# Tuning a nanobody against CsgG

The target is the curli production assembly/transport component CsgG from Dinghuibacter.

Target sequence: MNKPILFICLLSLSVTALRAQTGAPPAQTLKGFFANEAAKTVWLGLDFSQTRWINDPASTPQAMANNVFPALNNLIVKEVKRYNVGEAFHHVNMDHDFTGVEENYGKLAVDSLHSTNSDDATRLKEADIRRIVSGLNMGNRTGYGVLLVVEGLDKTGKRVTTWATIVDMGTRTVLFTRRVEGKVGEAFGERNYWAAGIRNILDGIKDRFYKEWKKKYS

Starting nanobody, numbered sequentially along the chain: QVQLQESGGGLVQAGGSLRLSCAASGRTFGIPSMGWFRQAPGKEREFVAAVRMFSGTTYYADSVKGRFTISRDNAKNTVFLQMNSLKPEDTAVYYCAGFRKSRETFRPETADYWGKGTQVTVSS

Co-folded model of the target and the binder:
Amino acid sequence: MNKPILFICLLSLSVTALRAQTGAPPAQTLKGFFANEAAKTVWLGLDFSQTRWINDPASTPQAMANNVFPALNNLIVKEVKRYNVGEAFHHVNMDHDFTGVEENYGKLAVDSLHSTNSDDATRLKEADIRRIVSGLNMGNRTGYGVLLVVEGLDKTGKRVTTWATIVDMGTRTVLFTRRVEGKVGEAFGERNYWAAGIRNILDGIKDRFYKEWKKKYS
Amino acid sequence: QVQLQESGGGLVQAGGSLRLSCAASGRTFGIPSMGWFRQAPGKEREFVAAVRMFSGTTYYADSVKGRFTISRDNAKNTVFLQMNSLKPEDTAVYYCAGFRKSRETFRPETADYWGKGTQVTVSS
Repeated sequence: MNKPILFICLLSLSVTALRAQTGAPPAQTLKGFFANEAAKTVWLGLDFSQTRWINDPASTPQAMANNVFPALNNLIVKEVKRYNVGEAFHHVNMDHDFTGVEENYGKLAVDSLHSTNSDDATRLKEADIRRIVSGLNMGNRTGYGVLLVVEGLDKTGKRVTTWATIVDMGTRTVLFTRRVEGKVGEAFGERNYWAAGIRNILDGIKDRFYKEWKKKYS
Repeated sequence: QVQLQESGGGLVQAGGSLRLSCAASGRTFGIPSMGWFRQAPGKEREFVAAVRMFSGTTYYADSVKGRFTISRDNAKNTVFLQMNSLKPEDTAVYYCAGFRKSRETFRPETADYWGKGTQVTVSS
């Protein structure tokens, strides 16, 4: 005897049809992000548009912007087991779209990139993150996006500082942003040196910070 | 402030091959997309091929698919166009173009930088 499988399908279609009927995408909330860990999300990448590269003469600013920054973004999706953004934010239904951060490589103020001021590792504020997000090319995407805004690549402090950021892509607004840092480690080459810091940031989010944020903001 | 310089053009017999290069110089830091257009005498400039410099995603006009291959060396801000199985109708001035925005469709009016062009002539 066929039981009411049709009724279950109709309920699912009704929810989908209601969303399509509004024309404008529904606004996302931070509470909604934590309440629905199955929600589709987009990894928007590492944003380097305001980065300071502190006390590291190993490369030129042009080499950083043309080679190292793109290589860091590409590494995260090539080596997902090591750099698992979906696991870090407890949202494994995660795609990626680097259109916005790739455009920002060419917008970087290269004359300001290299710094000898260690305070530049913590120079950004939440308003700066909101400004970056409002100008980031997300196309016509809707739903949740996640990015790390890279604040400092700090050779003397042996750390990467970033702002872990959750956005509503449809409204281009910041739902959540917090500074998270990761220790850099010994590695061969410029890319791998800074990638160690990125890995430690992702591990910190996965193992500790996500749960703290969820507990506080749910 | 960004200059594009093409090289590799010339005269080739039908069925032959050429490899074009385009290097960006000047204050070059991050050009998301680069590509090739061509213009035959009396015709409009038309899209040939493009590549996203950082992801490697490629785009081709239907008229060149399977015969032309675009590639890049992102570290040098250089793109290459390998043109195989050349036909007389491929005869044109080939122009390198650079785009400050990432694109999936490519029109001449959306390019931000142009090279001077290099002549490709395919004899029958």

All structures and binding outcomes here are computed predictions, and none comes from an experiment.

## CDR1, CDR2 and the target's helices

Q: In round 1, what does G30S+F54D+S55N+R100S do?

A: The predicted effect is strongly negative, so the starting sequence remains the working design. There, binder Phe54 rests against target Pro70, Glu102 and Tyr105, and the Gly30 backbone hydrogen-bonds to target Asn66. Binder Ser55 and Arg100 only graze the surface. The variant cannot be placed reliably. Trading an aromatic ring for a negative charge beside a glutamate is a plausible cause, though no swap is isolated.

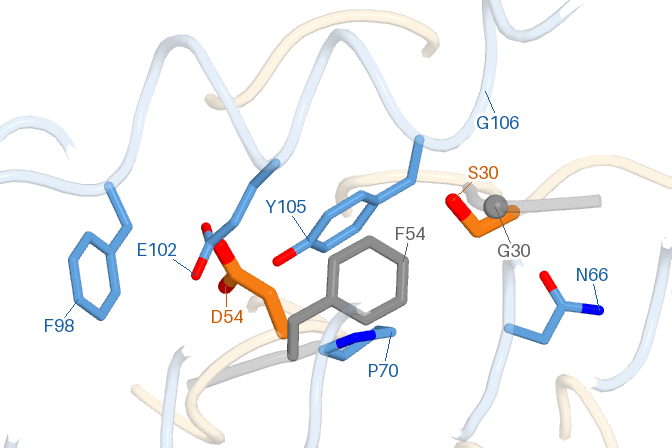
F54D and G30S are overlaid on the earlier pose near target Asn66, Pro70, Glu102 and Tyr105, with old side chains gray, new ones orange and target residues blue. These views use one predicted model apiece and draw its polar contacts as dashes; a bond that most other predictions lack is treated as absent in the text.

Q: How does F29L fare in round 2?

A: It is predicted to improve binding and is kept. In CDR1, Phe29 touches target Gly106 and Val110, while Leu29 retains both and adds Pro61 and Gln62. The smaller, branched side chain may settle here more easily than a flat ring.

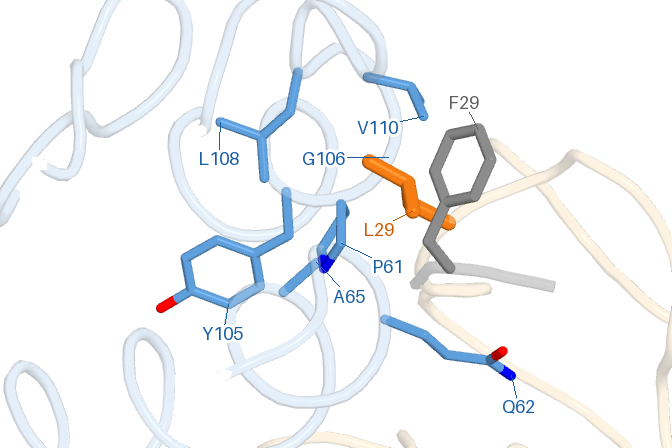
F29L is shown with target Pro61, Gln62, Gly106 and Val110.

Q: What comes of G56I in round 3?

A: The swap is predicted to be harmful and is dropped. Neither glycine nor isoleucine at this CDR2 position makes a lasting contact with the target, so the contacts do not explain the loss.

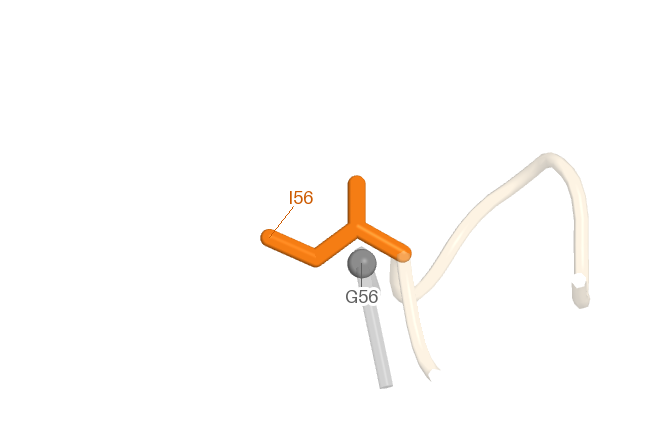
G56I is shown with no target residue close enough to draw.

Q: Round 4 tries S55D. What happens?

A: It is predicted to impair binding severely, and Ser55 stays. This CDR2 serine brushes target Glu102, whereas the aspartate variant has no dependable pose. Repulsion between the two carboxylates could be responsible, at least as the loop sits in this design.

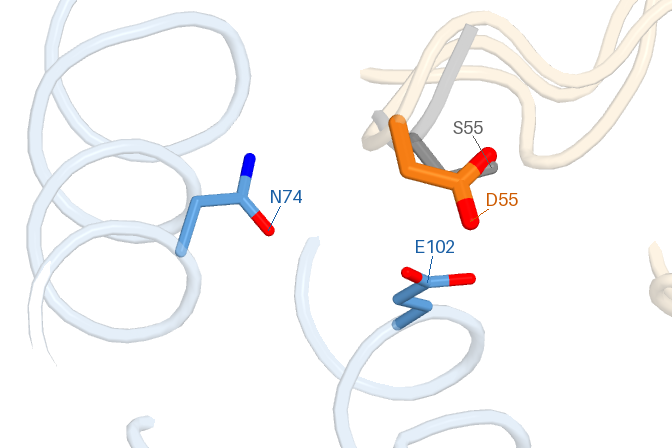
S55D is overlaid on the earlier pose beside target Asn74 and Glu102.

Q: What about T28V+G30L+S55D+E104T in round 5?

A: The predicted effect is positive, and all four swaps join the working design. Binder Thr28 has no steady partner at this stage, but Val28 forms a backbone hydrogen bond to target Gln62. Leu30 preserves the glycine's backbone bond to target Asn66 and adds packing against Asn66 and Tyr105. Binder position 104 makes no stable contact before or after.

Binder Asp55 now lightly touches target Asn74, where serine brushed Glu102, which may explain why its charge is tolerated. Binder Pro32 loses its contact with target Glu103. The added CDR1 packing may drive the gain, but the credit belongs to the set.

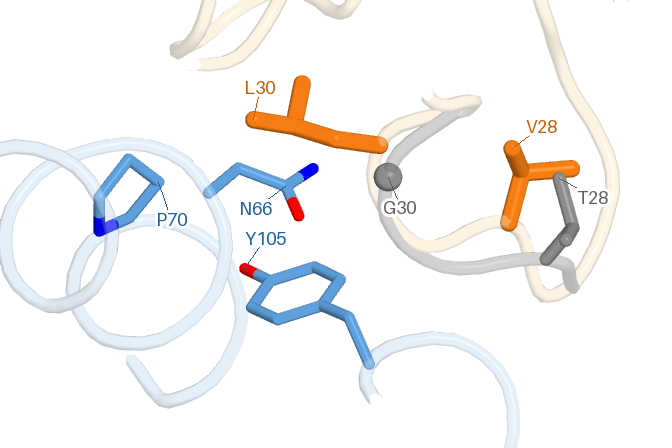
G30L and T28V are shown with target Asn66, Pro70 and Tyr105.

## The loops around target Glu102 and Glu103

Q: In round 6, what does I31F+M53I do?

A: The pair is predicted to be very harmful and is discarded. Neither Ile31 in CDR1 nor Met53 in CDR2 steadily touches the target, yet the variant lacks a reliable pose. These residues might support the shape of the loops, but the contacts offer no explanation.

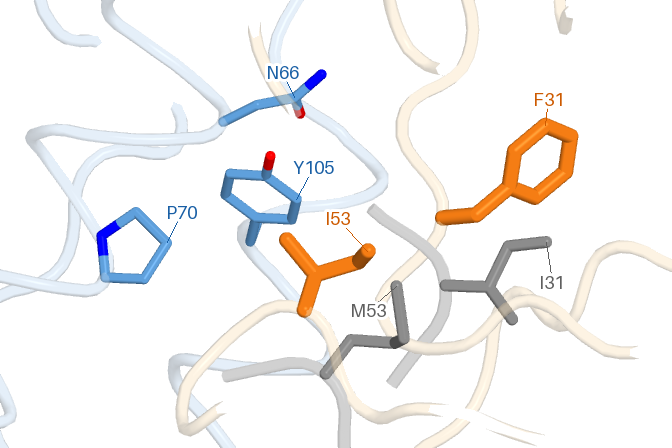
M53I and I31F are shown with target Asn66, Pro70 and Tyr105.

Q: How does M53I alone fare in round 7?

A: Its predicted effect is strongly negative, so Met53 remains. The methionine has no steady target contact to lose, but with isoleucine the nanobody cannot be placed confidently. Branching next to the backbone may fit poorly in CDR2 as it stands.

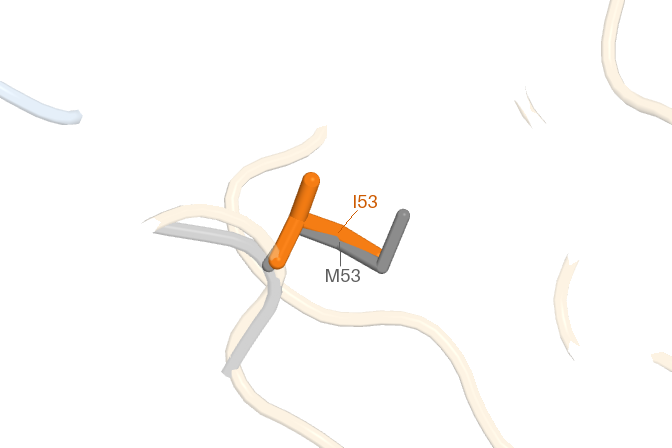
M53I is overlaid on the earlier pose, with no target residue close enough to draw.

Q: Round 8 brings R52Q+R100N+K101L+S102V. What follows?

A: The set is predicted to impair binding greatly and is dropped. In the working design, Arg52 forms a salt bridge with target Glu102. In CDR3, Arg100 grazes target Glu103, Lys101 lies against it, and Ser102 hydrogen-bonds to both glutamates, reaching Glu103 through a backbone bond. The variant has no convincing pose. Stripping three positive charges and a hydroxyl from opposite an acidic patch probably explains this, though the individual costs are unknown.

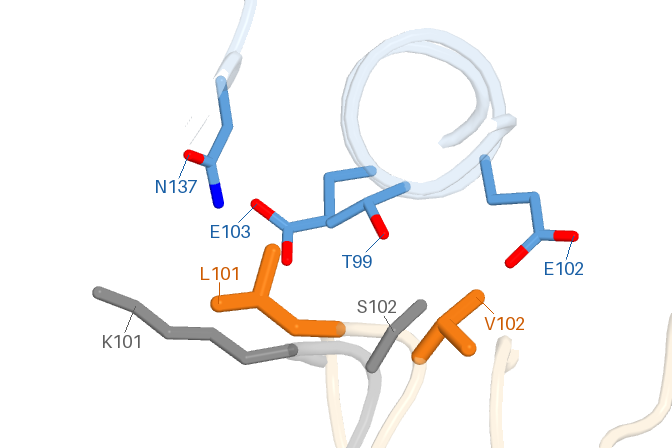
S102V and K101L are overlaid on the earlier pose near target Thr99, Glu102 and Glu103.

Q: What does G56I do to the current working design in round 9?

A: It is predicted to be very harmful and is not kept. Binder Gly56 still has no steady target partner, and the variant yields no trustworthy placement. Glycine allows backbone angles that isoleucine resists, which might matter in this version of the loop.

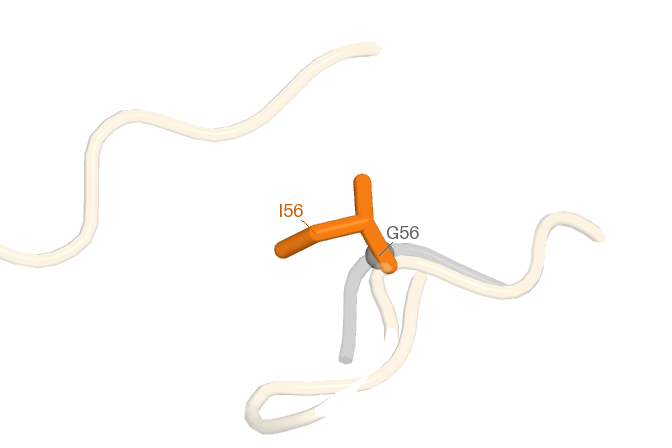
G56I is overlaid on the earlier pose, without any target residue in drawing range.

Q: What comes of M53I+G56I in round 10?

A: Together the swaps are predicted to improve binding, and both are carried forward. Where methionine and glycine made no lasting contact, Ile53 nestles against target Pro70, Glu102 and Tyr105, and Ile56 against target Asn74 and Lys78. Even charged residues offer carbon-rich stretches for such packing.

Binder Pro32 and Arg52 also gain packing against target Glu102, and Phe54 against target Asn73. In exchange, Leu29 leaves target Val110, and Leu30 loses its hold on target Asn66. Each swap alone is predicted to be very harmful in this same background, so the two appear to cooperate, perhaps by reseating CDR2 in a way neither supports separately.

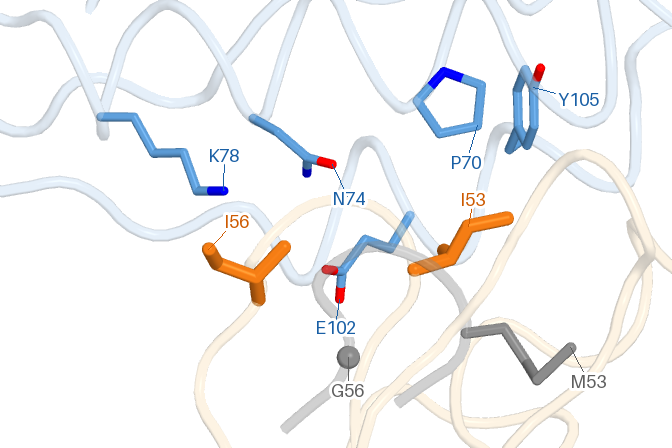
M53I and G56I are shown with target Pro70, Asn74, Lys78, Glu102 and Tyr105.

## Contact positions across the three loops

Q: In round 11, what is the effect of V28P+L29S+R52S+I56F?

A: The predicted effect is strongly negative, leaving the working design unchanged. Binder Val28 only skims target Asn66, but Leu29 now sits against target Ala65, Tyr105 and Leu108. Arg52 pairs with target Glu102 and hydrogen-bonds to Thr99, while Ile56 leans on target Asn74 and Lys78. No reliable pose emerges for the variant. The serines probably give up both nonpolar packing and the salt bridge, although proline's rigidity or phenylalanine's bulk could contribute.

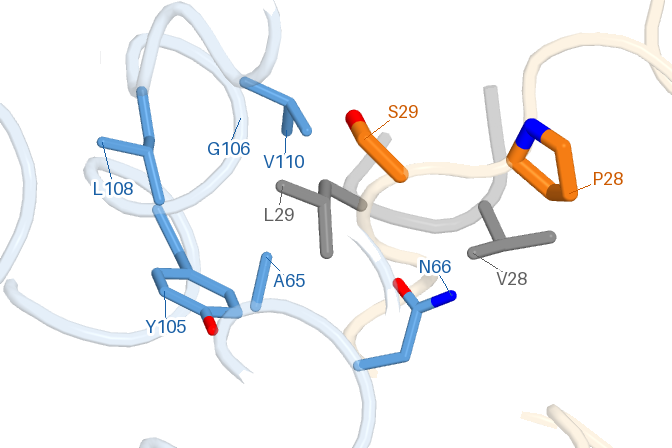
L29S and V28P are overlaid on the earlier pose near target Ala65, Asn66, Tyr105 and Leu108.

Q: How does V28I+I53Q+F54H+I56A fare in round 12?

A: It is predicted to impair binding sharply and is set aside. Binder Phe54 lies among target Pro70, Asn73, Phe98, Val101, Glu102 and Tyr105. The two CDR2 isoleucines extend that patch, while binder Val28 is peripheral. The variant cannot be positioned with confidence. Glutamine and histidine are more polar and alanine is shorter, so together they likely erode the nonpolar face of CDR2.

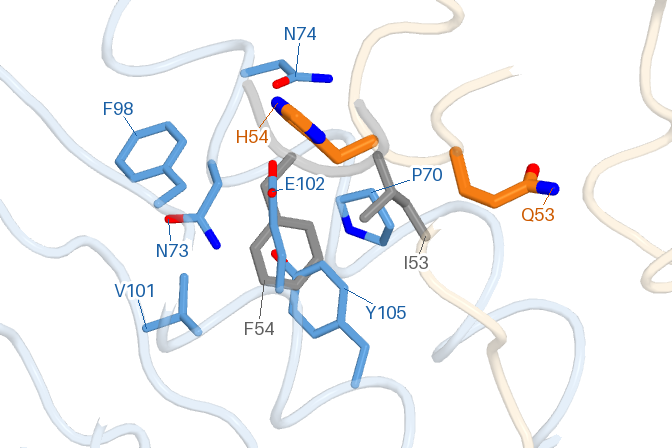
F54H and I53Q are shown with target Pro70, Asn73, Phe98, Val101, Glu102 and Tyr105.

Q: Round 13 tries S102E. What happens?

A: This swap is predicted to be very harmful, so serine stays. Binder Ser102 fits against target Thr99, Glu102 and Glu103, with hydrogen bonds to both glutamates. Its replacement leaves no credible pose, probably because a longer, negative side chain is both crowded and repelled there.

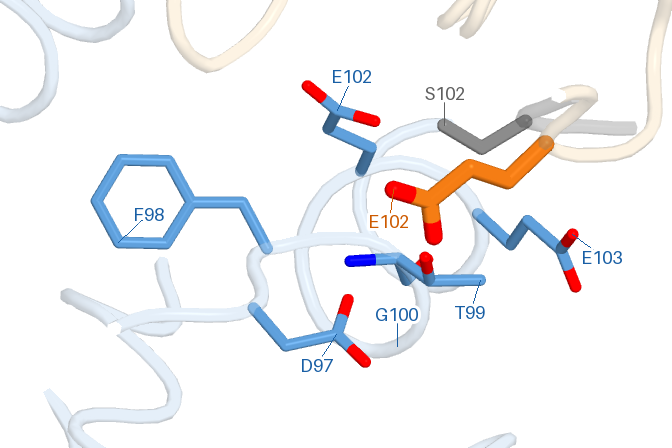
Binder S102E is overlaid on the earlier pose near target Asp97, Thr99, Glu102 and Glu103.

Q: What does L29F do in round 14?

A: The predicted effect is strongly negative, and Leu29 is retained. The leucine contacts target Ala65, Tyr105 and Leu108, while restoring phenylalanine leaves the nanobody without a dependable placement. The starting design accommodates the ring, so the shifted interface may have less room for it.

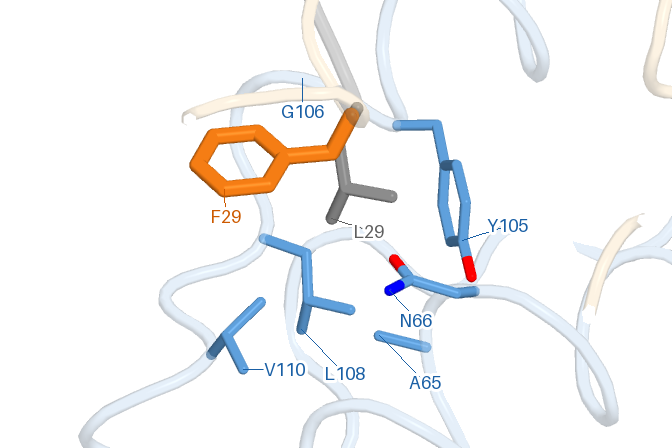
L29F is overlaid on the earlier pose near target Ala65, Tyr105 and Leu108.

## The whole interface

The best design comes from round 10 and carries T28V+F29L+G30L+M53I+S55D+G56I+E104T. It is predicted to bind far better than the start, with a confidently modelled interface.

Final sequence: QVQLQESGGGLVQAGGSLRLSCAASGRVLLIPSMGWFRQAPGKEREFVAAVRIFDITTYYADSVKGRFTISRDNAKNTVFLQMNSLKPEDTAVYYCAGFRKSRTTFRPETADYWGKGTQVTVSS

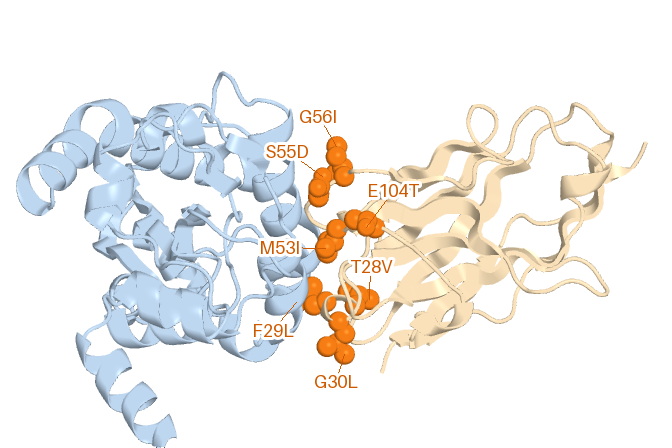
The final complex shows the target in pale blue and the binder in pale orange, with side chains that differ from the start as orange spheres.

The predictions favor a nonpolar CDR2 face against the target's helices: aromatic Phe54 and aliphatic Ile53 around target Pro70 and Tyr105, and Ile56 beside target Asn74 and Lys78. The isoleucines are favored only as a pair. Binder Asp55, which ends up hydrogen-bonded to target His96, also depends on its context. In CDR1, leucine is preferred to phenylalanine at position 29.

Opposite target Glu102 and Glu103, the predictions favor positive or small hydrogen-bonding side chains, supplied by Arg52, Lys101 and Ser102. They argue against an acid at binder position 102, against sets of swaps that remove those positive charges, and against sets that make the main packing residues polar.